Our starting design was a nanobody against an AraC family transcriptional regulator from Pseudomonas. Every structure and binding outcome here was predicted by computer, and none came from an assay.

The target: MNSDHCTVLATVALKTTGLLKPWQVTTAKRLMLENLDTGITVTEVAQACSLSRSHFTRMFRDTMHVPPQQWMREQRLRKSKELLGGSGMMLAEIALECGFCDQSHFCRTFVKAEGISPQAWQRQASTQTEPLLNQGAHLYSSDATAAIYL

The starting nanobody, numbered sequentially: QVQLVESGGGLVQAGGSLRLSCAASESTFSIYDMGWFRQAPGPEREFVATIDWSSGSTYYRNSVKGRFTISRDNAKNTVYLQMNNMKPEDTAVYYCAAEDYDSDSLRPRYDYWGQGTQVTVSS

Its CDR3 loop made most of the contact, setting Asp104 beside the target's Arg53 and Leu106 in a largely hydrophobic pocket. CDR1, CDR2 and framework Phe47 met the target's Arg73, Arg108, Val111 and Lys112.

The first mutant carried Tyr101→His and Leu106→Gln, both in CDR3. Tyr101's backbone had hydrogen-bonded to the target's Gln69, while Leu106 lay among the target's Met32, Ile40, Val42, Pro68 and Met72. The model suggested that the edits severely hindered recognition. No reliable binding arrangement emerged, perhaps because polar glutamine suited that pocket poorly.

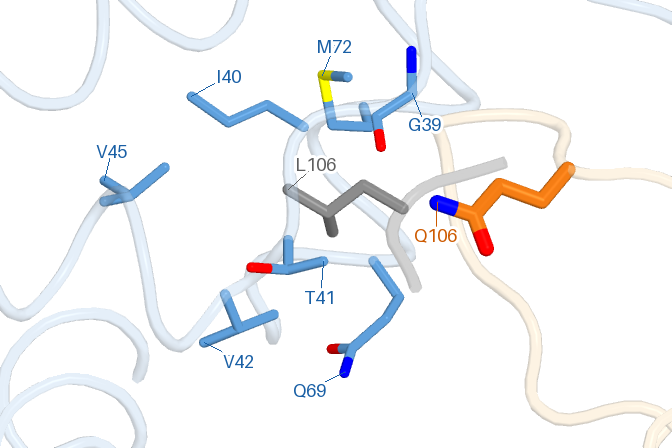
Leu106→Gln overlaid on the earlier pose near target Ile40, Val42 and Met72, with the old side chain gray, the new orange and the target blue. In every panel, a dashed line is a polar contact in that particular model; the text follows the consensus of the predictions, so the two can differ.

Next, Ser57→Thr changed a CDR2 residue with no lasting contact, and Tyr101→Asp revisited the neighbor of the target's Gln69. Predicted binding moved sharply upward, and both edits were kept. Thr57 still made no stable contact, but Asp101 formed a salt bridge with the target's Arg73, the likelier source of the gain. The binder's Glu99 and Tyr110 also gained hydrogen bonds to the target's His105 and Arg108, respectively.

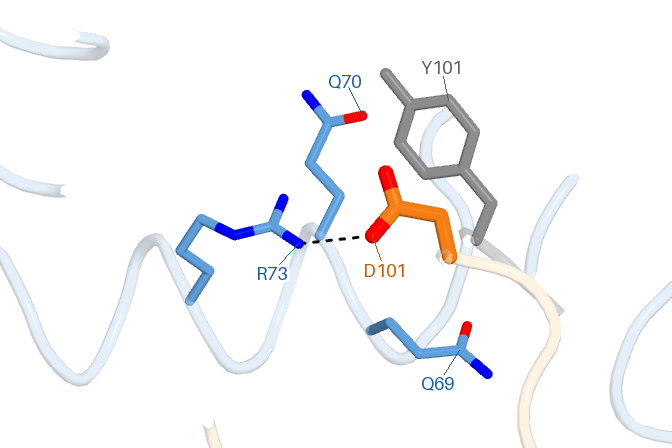
Tyr101→Asp beside target Gln69, Gln70 and Arg73.

Tyr32→Asp in CDR1 came with Asp52→Glu in CDR2. Both old residues touched the target's Lys112, and Tyr32 also its Arg73. Against the best design so far, modelled binding was judged far worse. The model could not place this mutant with confidence. Added negative charge may have been no substitute for a ring lying against those long basic side chains.

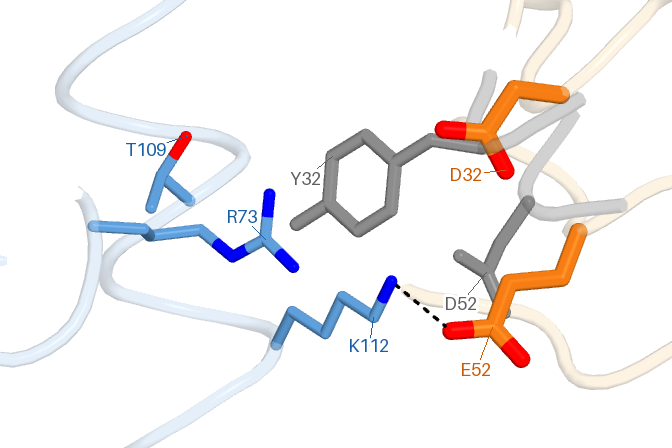
Tyr32→Asp and Asp52→Glu near target Arg73, Thr109 and Lys112.

Phe29→Ser altered a CDR1 residue without stable target contact, while Pro108→Asp replaced a CDR3 proline resting on the target's Arg76, Gly99 and Phe100. Together they increased predicted affinity and were carried forward. Ser29 remained uninvolved, whereas Asp108 hydrogen-bonded to the target's His105 and Cys101 backbone, suggesting that this spot rewarded a hydrogen-bond acceptor.

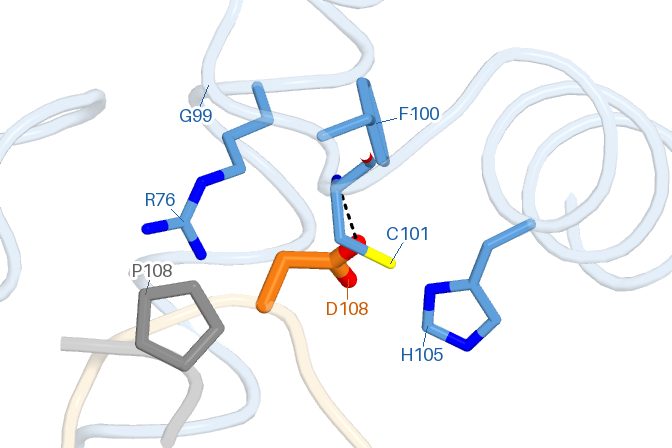
Pro108→Asp among target Arg76, Phe100, Cys101 and His105.

Then came Thr58→Tyr, at a CDR2 position off the interface, and Leu106→Trp in the pocket. The prediction was a large regression from the best design so far. Tryptophan reached the target's Val45, but the binder shifted and lost its backbone hydrogen bond to the target's Ile40. The ring was probably too bulky.

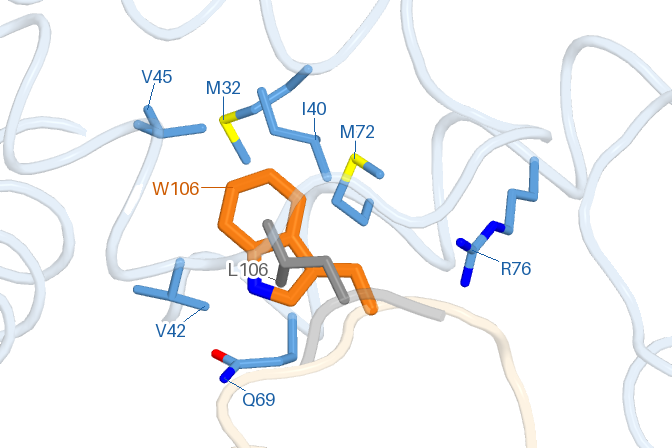
Leu106→Trp among target Met32, Ile40, Val42, Val45 and Met72.

Another mutant paired Leu106→Met with Asp104→Ser. Beside the pocket-filling leucine, Asp104 had made a salt bridge with the target's Arg53 and hydrogen bonds to its Thr43. Here the edits lowered predicted binding greatly. Serine kept only a backbone bond to the target's Val42, and methionine occupied the pocket without the backbone bond to Ile40. Either loss could have mattered.

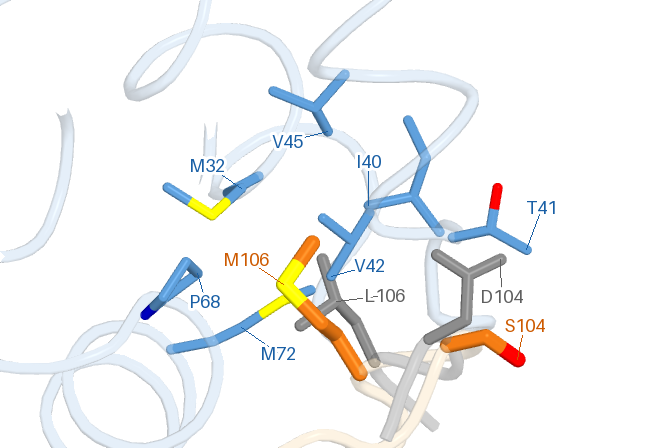
Leu106→Met and Asp104→Ser near target Met32, Ile40, Val42 and Met72.

Glu99→Trp and Asp104→Tyr exchanged CDR3 acids for aromatics. Glu99 had engaged the target's Arg73 and His105, and Asp104 its Arg53 and Thr43. The model indicated much poorer recognition. Trp99 merely leaned on the target's His105, and both salt bridges vanished, a plausible cause on so basic a surface.

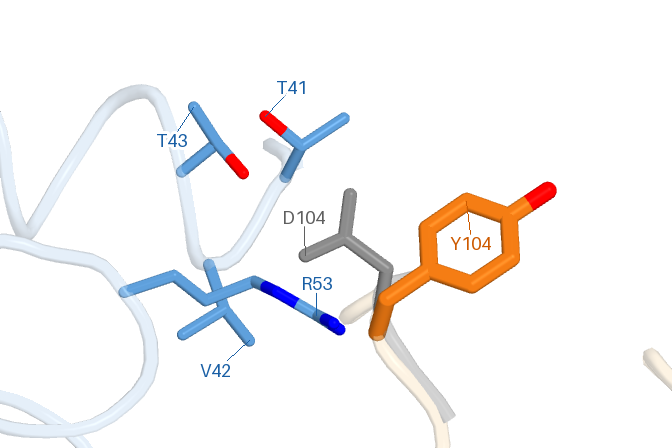
Asp104→Tyr beside target Val42, Thr43 and Arg53.

Asp52→Glu and Asp101→Glu lengthened the acids touching the target's Lys112 and Arg73, respectively. The direction of computed binding was downward. Glu101 preserved its salt bridge, but Glu52 only grazed the lysine, hinting that the shorter acid fitted better there.

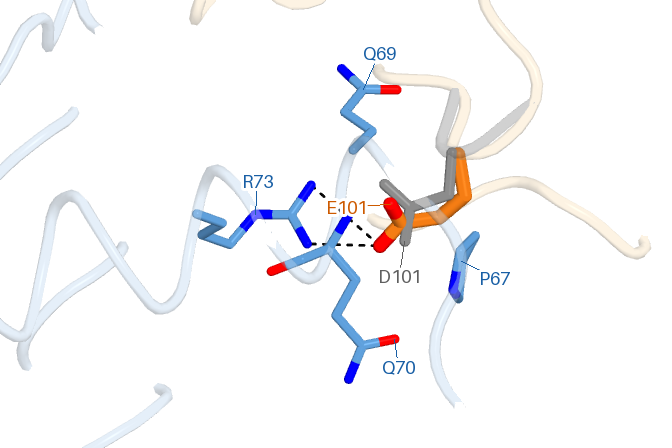
Asp101→Glu near target Pro67, Gln69, Gln70 and Arg73.

Tyr32→Phe removed a hydroxyl from the ring against the target's Arg73 and Lys112, while Ser103→Leu changed a CDR3 residue whose backbone bonded to the target's Arg53 and Gln69. This mutant's predicted binding was judged far below that of the best design so far. Phe32 packed as tyrosine had, but Leu103 lost both bonds. Other side chains tried at 103 also lost them, so that alone could not explain the drop.

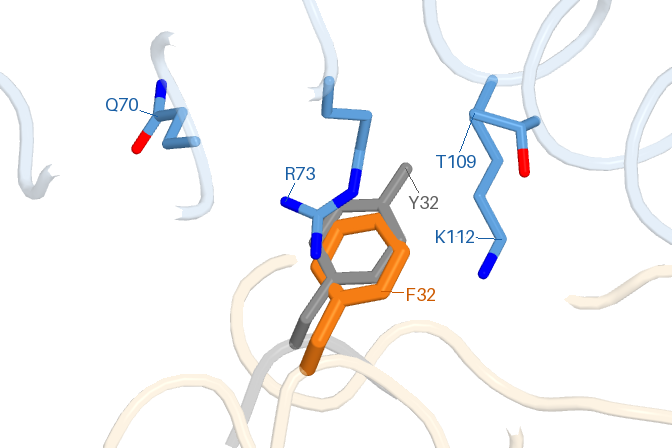
Tyr32→Phe near target Arg73, Thr109 and Lys112.

Tyr59→Phe was made alone, at a CDR2 ring lying on the target's Val111 and Lys112. The edit increased modelled affinity and was retained. Phe59 also reached the target's Arg108, and the binder's Asp52 gained a salt bridge with Lys112. Shedding the hydroxyl presumably let the ring settle better onto valine and the hydrocarbon stems of the basic residues.

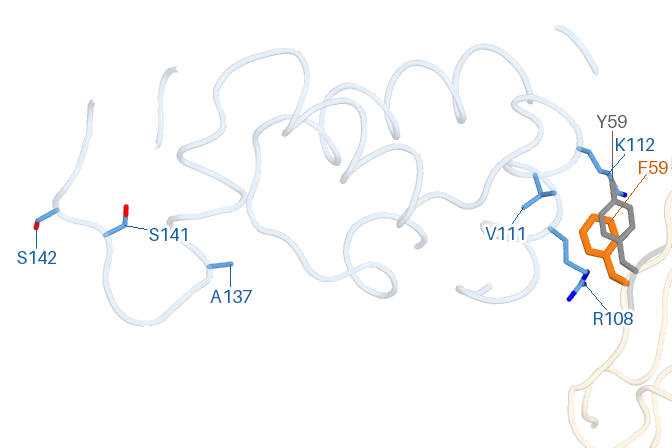
Tyr59→Phe against target Arg108, Val111 and Lys112.

Ser103→Asp returned to the serine whose backbone bonded to the target's Arg53 and Gln69. The prediction was essentially no change, and serine stayed. Aspartate lost those bonds and only brushed the target's Val42 and Arg53, so either the bonds were dispensable or its charge compensated.

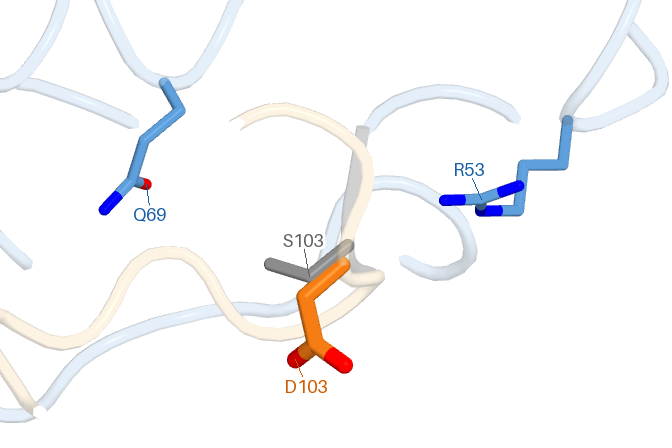
Ser103→Asp near target Arg53 and Gln69.

Asp33→Arg reversed a CDR1 charge paired with the target's Lys112, and Phe59→Ile replaced the ring on that same lysine. Here predicted binding fell steeply. Arg33 hydrogen-bonded to the target's His105 and Thr109, and Ile59 touched its Arg108, Val111 and Leu150. Neither engaged Lys112, which may explain the decline.

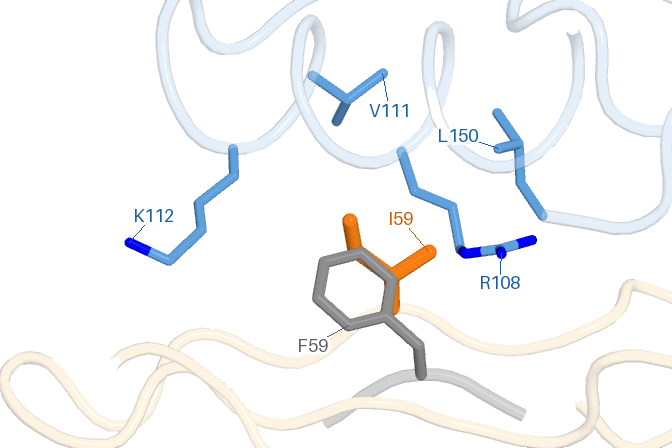
Phe59→Ile among target Arg108, Val111, Lys112 and Leu150.

Asp101→Glu was then tried alone, where aspartate touched the target's Pro67, Gln69 and Arg73. The model suggested little effect on recognition, and the edit was not adopted. The salt bridge with Arg73 survived, implying that charge mattered more than length, and pointing to Asp52→Glu in the earlier pairing.

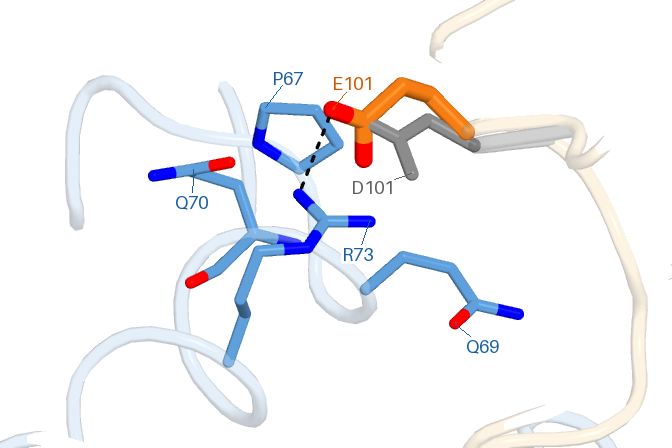
Asp101→Glu beside target Gln69, Gln70 and Arg73.

Ser103→Glu and Asp104→Arg changed neighbors that both bonded to the target's Arg53. Predicted binding went sharply downward. Glu103 made scant contact, and Arg104 set positive charge beside Arg53, probably turning attraction into repulsion.

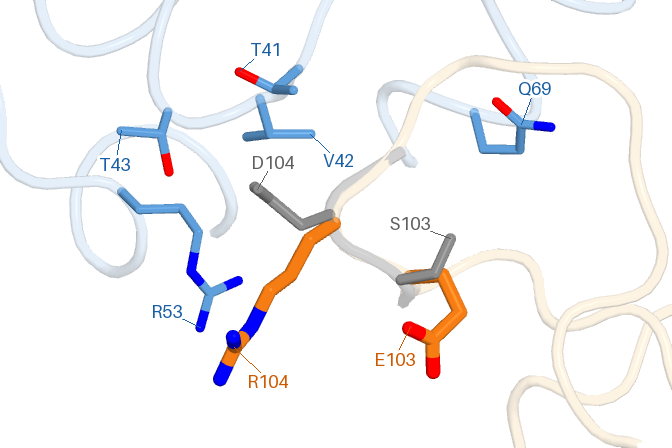
Asp104→Arg and Ser103→Glu near target Thr43, Arg53 and Gln69.

Asp104→Phe replaced that salt-bridging acid again, alongside Arg107→Glu, where the CDR3 arginine had bonded to the backbone of the target's Thr38. Computed binding was judged much worse than for the best design so far. Glu107 traded that bond for one through its own backbone to the target's Gln69. Phe104 rested on the target's Arg53, but packing apparently could not replace charge pairing and the Thr43 hydrogen bonds.

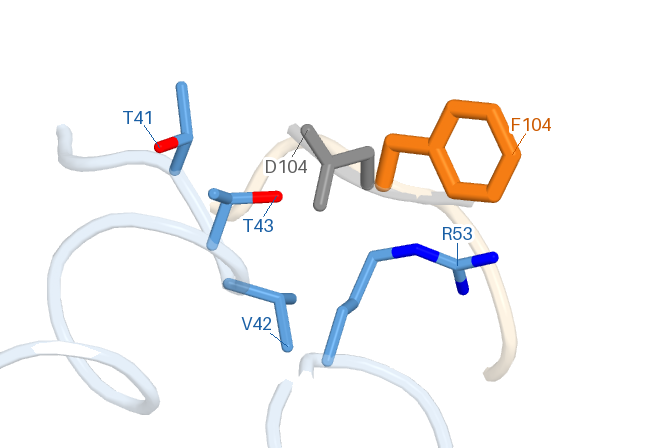
Asp104→Phe beside target Val42, Thr43 and Arg53.

Asp100→Asn neutralized a CDR3 residue in only glancing contact with the target's Gln69. It left predicted affinity about the same and was not kept. Asparagine stayed equally peripheral, suggesting that this charge mattered little, although the binder's Asp52 lost its salt bridge with the target's Lys112.

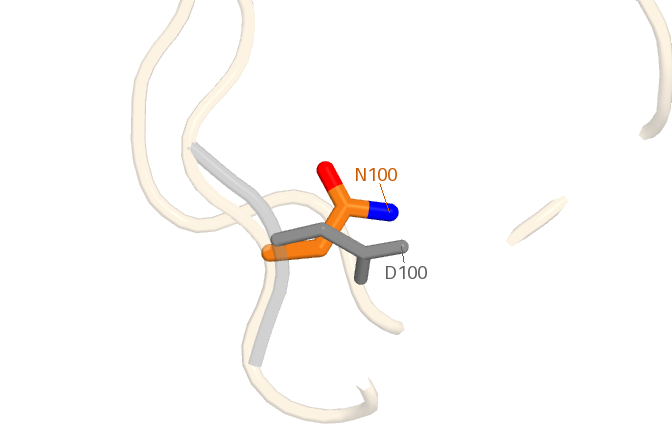
Asp100→Asn, with no target residue close enough to draw.

Glu99→Asp and Asp101→Glu shortened one partner of the target's Arg73 and lengthened the other. The prediction was a step back from the best design so far. Glu101 held its salt bridge, but Asp99 kept hold of neither the target's Arg73 nor its His105. Since Asp101→Glu alone had been neutral, the shorter reach at 99 was the likely cause.

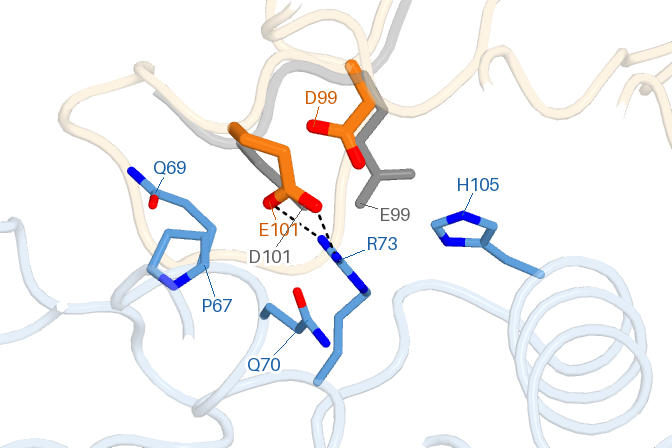
Asp101→Glu and Glu99→Asp near target Gln69, Arg73 and His105.

The best design overall therefore carried Phe29→Ser, Ser57→Thr, Tyr59→Phe, Tyr101→Asp and Pro108→Asp. It was predicted to bind far better than the start, with a confidently modelled interface.

Its sequence: QVQLVESGGGLVQAGGSLRLSCAASESTSSIYDMGWFRQAPGPEREFVATIDWSSGTTFYRNSVKGRFTISRDNAKNTVYLQMNNMKPEDTAVYYCAAEDDDSDSLRDRYDYWGQGTQVTVSS

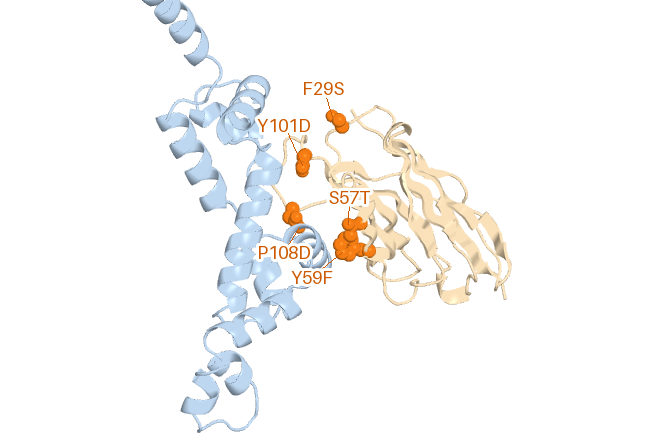
The final complex, with the target pale blue, the binder pale orange and side chains changed from the start as orange spheres.

For this target, the predictions favored well-placed acids around a hydrophobic anchor. The anchor was the binder's Leu106, in the pocket formed by the target's Met32, Ile40, Val42 and Met72. The binder's Asp104 paired with the target's Arg53, Glu99 and either acid at 101 with Arg73, and Asp33 and Asp52 with Lys112, while Asp108 bonded to His105 and the Cys101 backbone. Aromatic rings suited binder positions 32 and 59, with tyrosine retained at the former and phenylalanine preferred at the latter.

The predictions argued against polar, bulky or more flexible replacements for the binder's Leu106, against removing the acid at 104, and against positive charge at 33 or 104, though all of these were tried only alongside other edits. They also discouraged shortening Glu99 or lengthening Asp52. Extra negative charge was not enough by itself: an acid seemed to help only where it could reach a partner.